The binder covers a mixed helix and loop surface of a VOC family protein from a Deltaproteobacteria bacterium, where leucine, isoleucine and proline side chains lie among acidic and basic ones. The binder is a 122-residue nanobody (VHH). All structures and outcomes here are computed from models of the binding interface, not measured.

Target sequence: MMQLDHTIIPVKNKEEAAGLITKLFGLPNPETTGHFCAVKINDSLTFDFANSKNINSHHYAFWVDTKTFKEILGKVRAEKIIIGSKPLERDDQVGERENSKHFYFFDPDGHNWEVMVRK

Starting nanobody: QVQLQESGGGLVQAGDSLRLSCTTSGSISSIKTMGWFRQAPGEEREFGASIFRNGGTNYADSVKGRFTISRDNAKNTVYLQMNSLKAEDTAVYYCAASDSYAYRKAEYYDYWGQGTQVTVSS

Folding the sequences together gives this model.
């Protein structure tokens, strides 16, 4: 069985970006190791934030439980980050599908984050 | 406390360029977003452009490609370069700052300048 262990997230300021993501997602504080600010996403996945001059926007999506969905949404709104119901929208709405809810937001580096919950 | 001072407004002809400046002072270490809003007579205040402290920029569709927001951290100054000005750009331009990653919602901005008039004659 193949499992993603880690990936590098290019950002303008690794400490600031990792700090924001851990705050929004309720994750353990980042650990800085050389070039990386590491954020433990779960028991098997780490995001390594690294400073870069050139940043192409990427999309990151997570299935979460109902409690976590509400907590992340509340924290994103407390940071006054506008959410969207569709990938490129900033309509400040939670989107719905037949059996799920979701929302998108952009971080200051332009990466697009999606949080989904099954109904 | 944060103070914002706009400058660079004035009367120009359609097609001209103009650069607005906004200098910040006071307790500025908490500021995450700087923005420019504008208000034409009889209209609601409208988002123009914003810049995050990491340098990321956002633009309203009506100004994208013609306006450029930038900052000089050494001078604590944010600029709005306005090119190819049109009569529709006539408005009071307000500099605003937020302690959060605000985008286009004016109510998310915590500090405001007094405004500078830009008038574009046809």

Numbering is sequential along each chain and follows no antibody scheme. At the start, CDR2 meets target Lys12, Glu16, Arg90, Pro108 and Asp109, while CDR3 shares part of that patch and extends to Leu20, Lys80, Ile82 and Asp92. Binder Lys32 in CDR1 forms a salt bridge with target Glu79. Each mutant is made from, and compared with, the best design so far, called the template.

## Mutant 1: p.Tyr108Asp

Aspartate replaces CDR3 Tyr108, which rests against target Lys80. Predicted binding is reduced, and the template stays. The mutant cannot be placed reliably on the target, so the cause is uncertain, though this template may depend on the ring's packing.

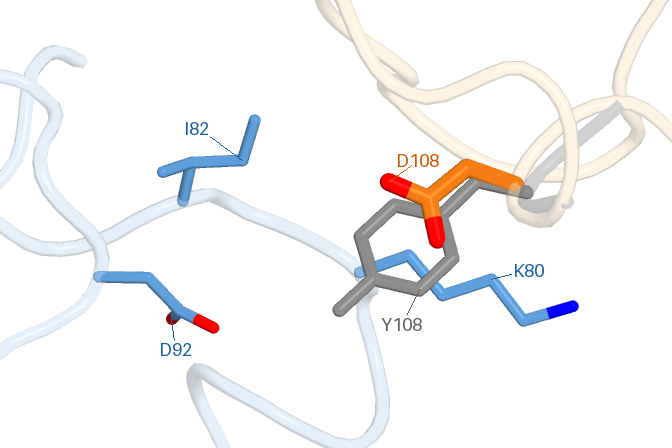
The p.Tyr108Asp mutant laid onto the template's pose, with the old side chain gray, the new one orange, and target Lys80, Ile82 and Asp92 blue. Here and below, any dashes link polar atoms that lie close in one sampled model; the description keeps to bonds found in a majority of the models.

## Mutant 2: p.Tyr101Trp

CDR3 Tyr101, which hydrogen-bonds to target Glu16 and lies against Leu20 and Pro108, becomes tryptophan. The mutant is a better predicted binder and becomes the template. Trp101 packs against all three residues, although the hydrogen bond is lost, as is the salt bridge from binder Lys32 to target Glu79. The larger ring probably compensates by covering more nonpolar surface.

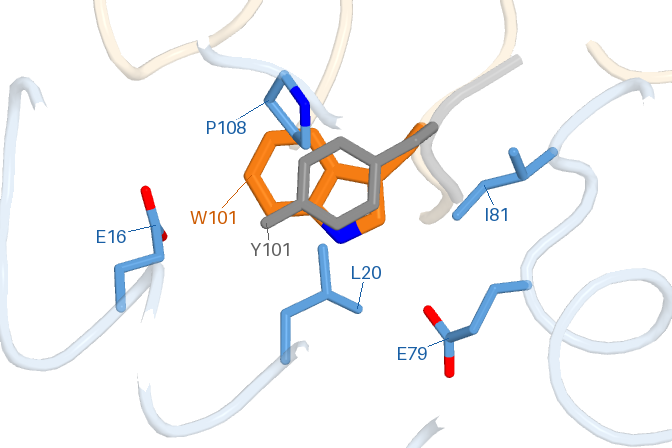
The p.Tyr101Trp substitution with target Glu16, Leu20, Glu79, Ile81 and Pro108.

## Mutant 3: p.Ala102Met

Methionine replaces CDR3 Ala102, which only grazes target Lys80. The substitution is computed to be strongly unfavorable and is dropped. No dependable binding pose emerges, possibly because there is too little room for a long side chain.

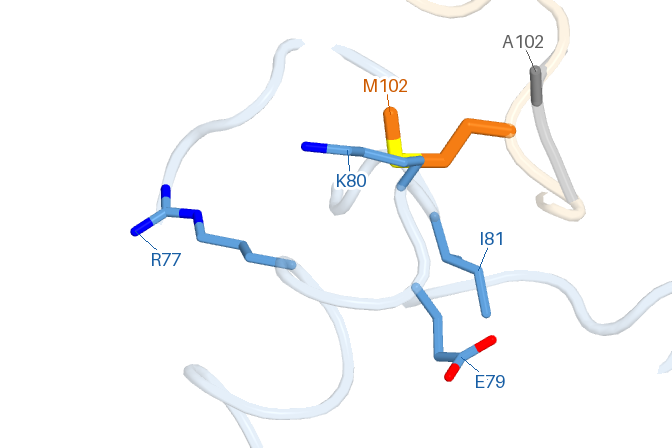
The p.Ala102Met mutant laid onto the template's pose, near target Arg77, Glu79, Lys80 and Ile81.

## Mutant 4: p.Asp99Glu

CDR3 Asp99, which has no consistent contact with the target, is lengthened to glutamate. Predicted binding is essentially unchanged, and the template keeps aspartate. Glu99 also finds no lasting partner, which plausibly explains why this charge-preserving change matters little.

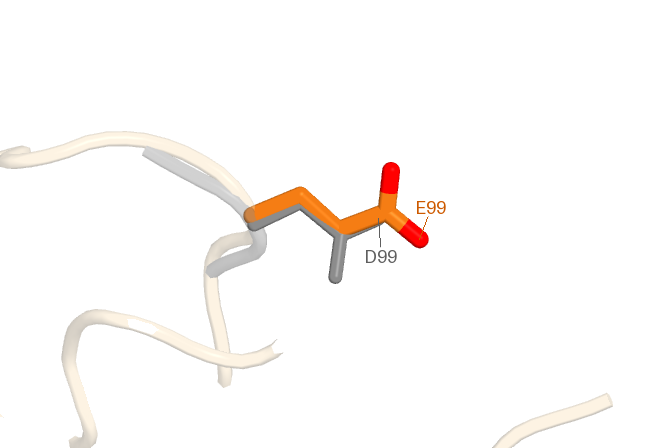
The p.Asp99Glu substitution, with no target residue close enough to draw.

## Mutant 5: p.Arg53His

Histidine replaces CDR2 Arg53, which lies along target Glu16 and forms a salt bridge with it. The mutant is a much poorer predicted binder, so arginine stays. The bound arrangement is uncertain, but histidine, shorter and mostly neutral, is unlikely to preserve the ion pair.

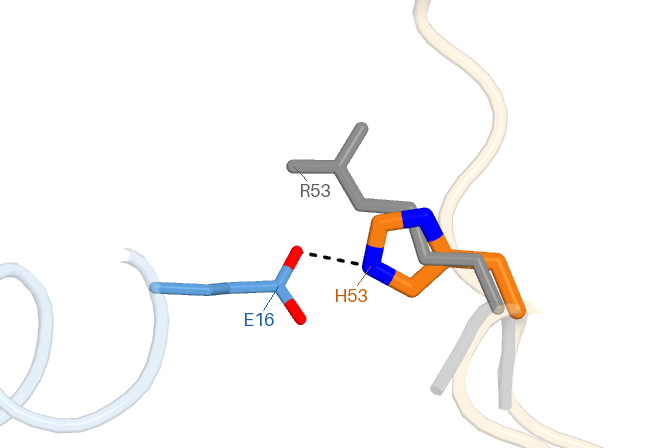
The p.Arg53His substitution beside target Glu16.

## Mutant 6: p.Asn58Lys

CDR2 Asn58, in only marginal contact with target Arg90 in this template, becomes lysine. The substitution is predicted to impair binding severely and is discarded. The models give no trustworthy placement of the nanobody, and repulsion between lysine and the target arginine is one possible cause.

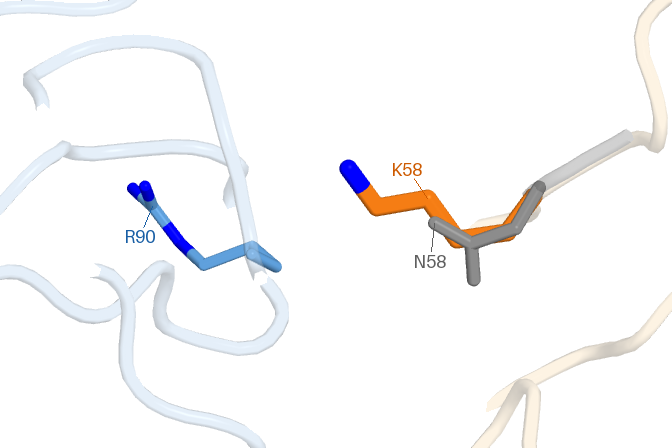
The p.Asn58Lys substitution beside target Arg90.

## Mutant 7: p.Gly56Ser

Serine replaces CDR2 Gly56, which just brushes target Lys12 and Pro108. Predicted binding is improved, and Ser56 joins Trp101 in the template. The serine hydrogen-bonds to target Lys12 and to the backbone of Pro108. A small hydroxyl side chain appears well sized to reach both polar partners without crowding them.

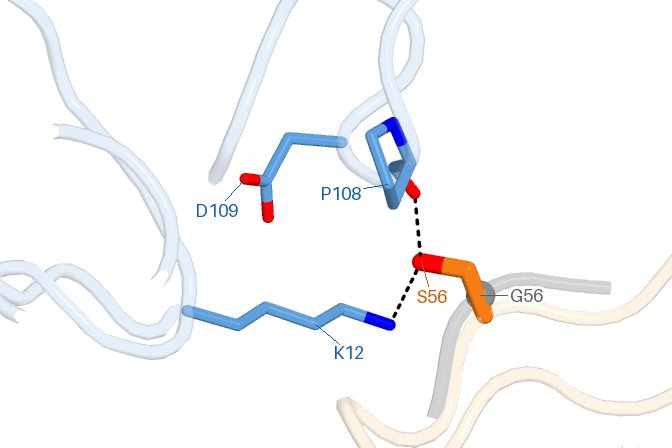
The p.Gly56Ser substitution with target Lys12, Pro108 and Asp109.

## Mutant 8: p.Tyr108Asp

CDR3 Tyr108, still against target Lys80, again becomes aspartate, now alongside binder Trp101 and Ser56. This time the substitution is computed to be favorable, and it enters the template. Asp108 keeps the contact with Lys80, while binder Tyr103 loses a hydrogen bond to target Arg90.

An acid near lysine may be electrostatically helpful, although no salt bridge is modelled. The contacts do not explain the reversal from mutant 1. Perhaps the two intervening substitutions anchor the nanobody well enough to make the ring dispensable, but their roles cannot be separated.

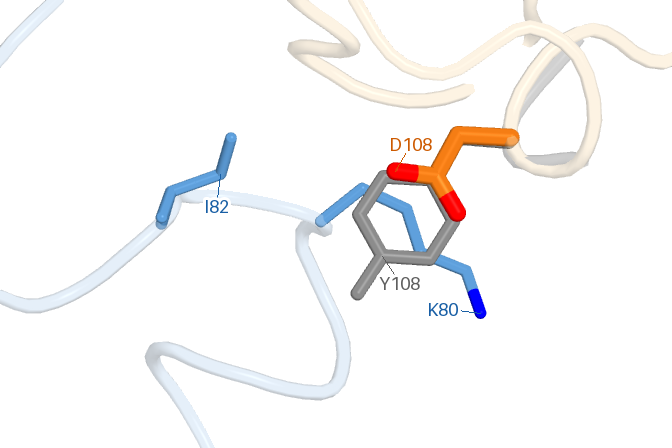
The p.Tyr108Asp substitution with target Lys80 and Ile82.

## Mutant 9: p.Ser100Tyr

Tyrosine replaces CDR3 Ser100, which sits against target Glu79 and Lys80. Predicted binding is sharply reduced, and serine is retained. The complex is no longer modelled with confidence, perhaps because a bulky ring cannot fit where the loop approaches the target so closely.

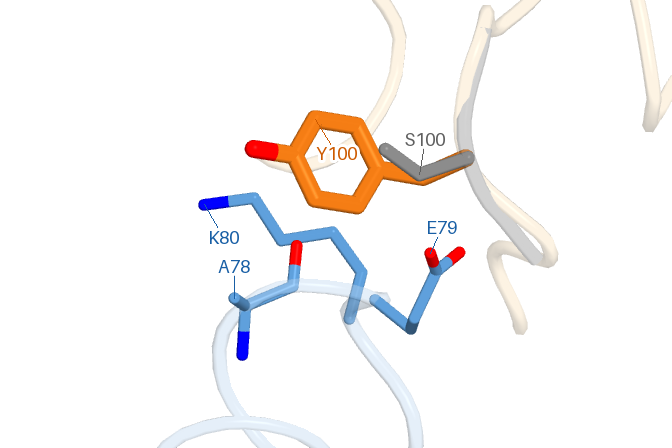
The p.Ser100Tyr mutant laid onto the template's pose, near target Ala78, Glu79 and Lys80.

## Mutant 10: p.Ser56Arg

CDR2 Ser56, hydrogen-bonded to target Lys12 and the Pro108 backbone, becomes arginine. This mutant is a far poorer predicted binder and is set aside. Arg56 loses both bonds, instead bonding to the backbone of target Asp109 and lying against Asp109 and Gly110. The long side chain seems to overshoot serine's partners, and its charge may sit poorly near Lys12.

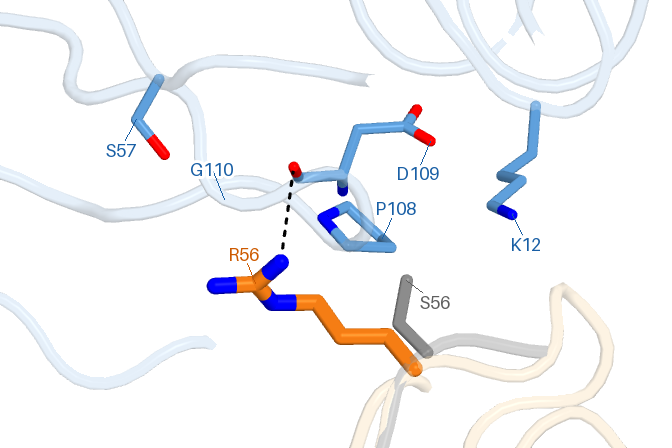
The p.Ser56Arg substitution with target Lys12, Ser57, Pro108, Asp109 and Gly110.

## Mutant 11: p.Trp101Arg

Arginine replaces CDR3 Trp101, which in this template contacts target Glu16, Leu20, Glu79, Ile81 and Pro108 and shares a backbone-to-backbone hydrogen bond with Glu79. The change is predicted to impair binding greatly, so tryptophan stays. No reliable pose is found. Despite the two nearby glutamates, the site appears to suit a broad aromatic surface better than a positive charge.

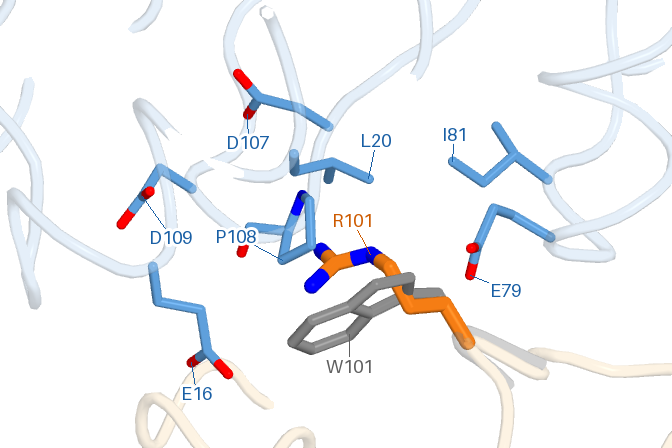
The p.Trp101Arg mutant laid onto the template's pose, among target residues including Glu16, Leu20, Glu79, Ile81 and Pro108.

## Mutant 12: p.Asp108Asn

CDR3 Asp108, in contact with target Lys80, becomes asparagine. Predicted binding is reduced, and the template keeps aspartate. Asn108 still touches Lys80, but binder Ser100 loses its packing against target Glu79. Because aspartate and asparagine are similar in size, the result suggests that negative charge helps here in this template.

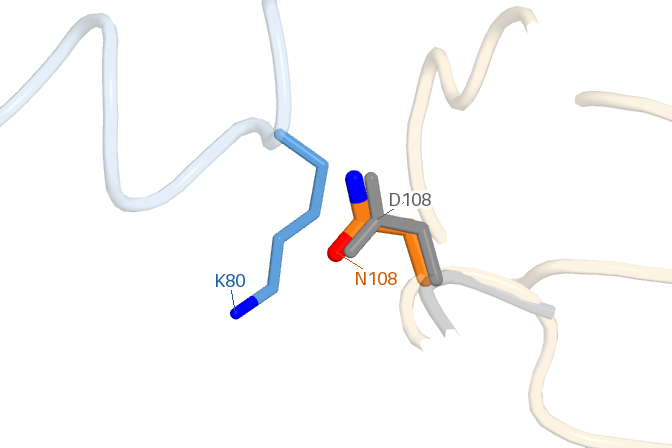
The p.Asp108Asn substitution beside target Lys80.

## Mutant 13: p.Tyr103Phe

Phenylalanine replaces CDR3 Tyr103, which lies against target Ile82 and Arg90. Removing the hydroxyl is computed to be highly unfavorable, and tyrosine is kept. The nanobody shifts on the target, Phe103 has no stable contact, and binder Ser100 loses its packing against target Glu79. The hydroxyl may help set the pose, but Tyr103 shows no hydrogen bond to the target in this template, so the contacts leave the size of the effect unexplained.

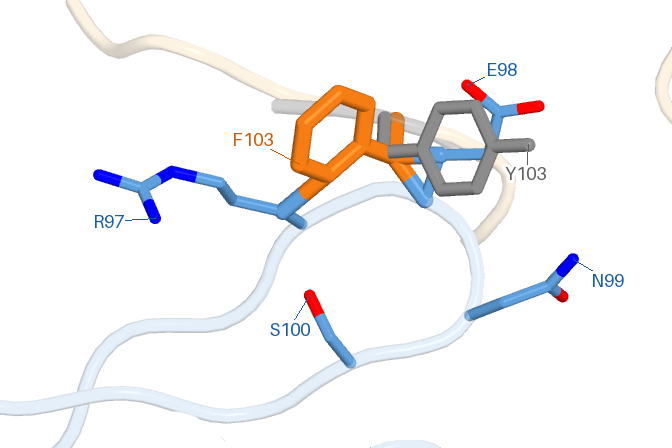
The p.Tyr103Phe substitution with the template laid onto the new pose, near target Arg97, Glu98, Asn99 and Ser100.

## Mutant 14: p.Ser56Asp

Aspartate replaces CDR2 Ser56, the hydrogen-bond partner of target Lys12 and the Pro108 backbone. Predicted binding is greatly reduced, and serine stays. The mutant has no well-defined position on the target. Although aspartate could attract Lys12, it cannot donate a hydrogen bond to a backbone carbonyl and may be repelled by target Asp109.

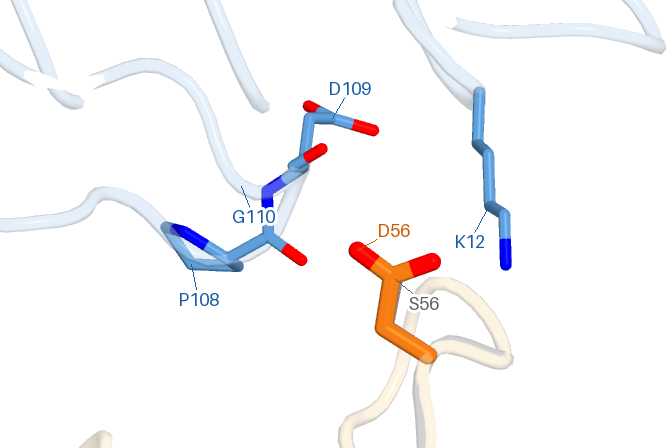
The p.Ser56Asp mutant laid onto the template's pose, near target Lys12, Pro108, Asp109 and Gly110.

## Mutant 15: p.Ser56Tyr

CDR2 Ser56, bridging target Lys12 and the Pro108 backbone, becomes tyrosine. The mutant is a poorer predicted binder and is not carried forward. Tyr56 rests on target Pro108, Asp109 and Gly110 but makes neither hydrogen bond. The added packing may partly offset that loss, since the penalty is smaller than with arginine or aspartate.

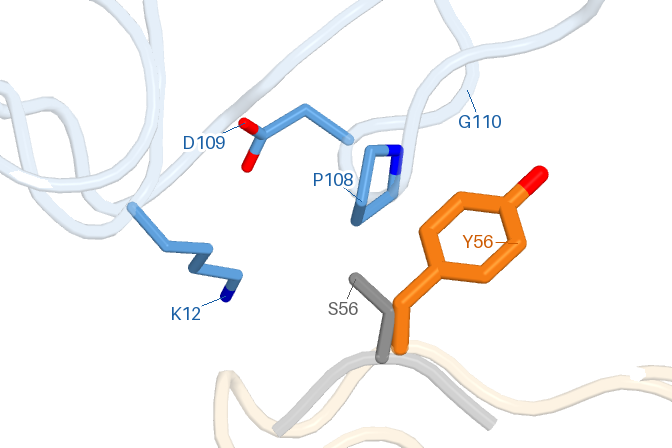
The p.Ser56Tyr substitution with target Lys12, Pro108, Asp109 and Gly110.

## The resulting design

The best design is mutant 8, which carries p.Gly56Ser, p.Tyr101Trp and p.Tyr108Asp. It is a far better predicted binder than the starting nanobody, and its interface is modelled with confidence.

Final sequence: QVQLQESGGGLVQAGDSLRLSCTTSGSISSIKTMGWFRQAPGEEREFGASIFRNGSTNYADSVKGRFTISRDNAKNTVYLQMNSLKAEDTAVYYCAASDSWAYRKAEDYDYWGQGTQVTVSS

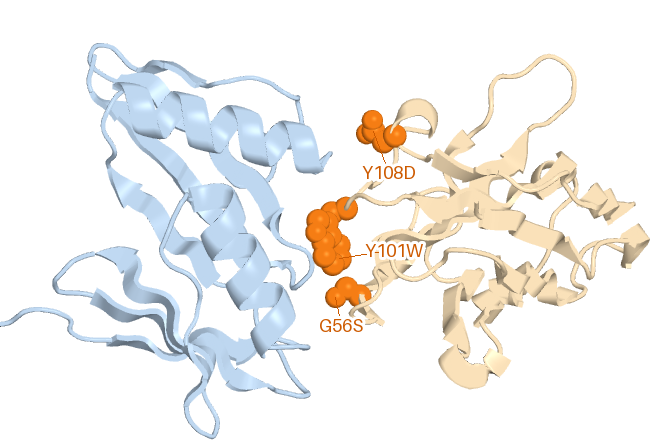
The whole final complex, with the target pale blue, the binder pale orange and the side chains that differ from the start as orange spheres.

In CDR3, the predictions favor a large aromatic residue at 101, with tryptophan covering target Leu20, Ile81 and Pro108, and tyrosine at 103 against target Ile82 and Arg90. Aspartate is favored at 108, beside target Lys80, in the design carrying Trp101 and Ser56 but not in the starting one. In CDR2, they favor arginine at 53 to pair with target Glu16, and a small hydroxyl at 56 to link target Lys12 and the Pro108 backbone.

Other contacts remain untested by substitution. Binder Phe52 and Asn54 engage the target loop around Pro108, binder Arg104 bonds to the backbone of target Arg90, and binder Lys105 forms a salt bridge with target Asp92.

On the binder, the predictions disfavor bulky replacements for Ser100 and Ala102, positive charge at 58 or 101, large or charged side chains at 56, histidine at 53, and removal of the Tyr103 hydroxyl.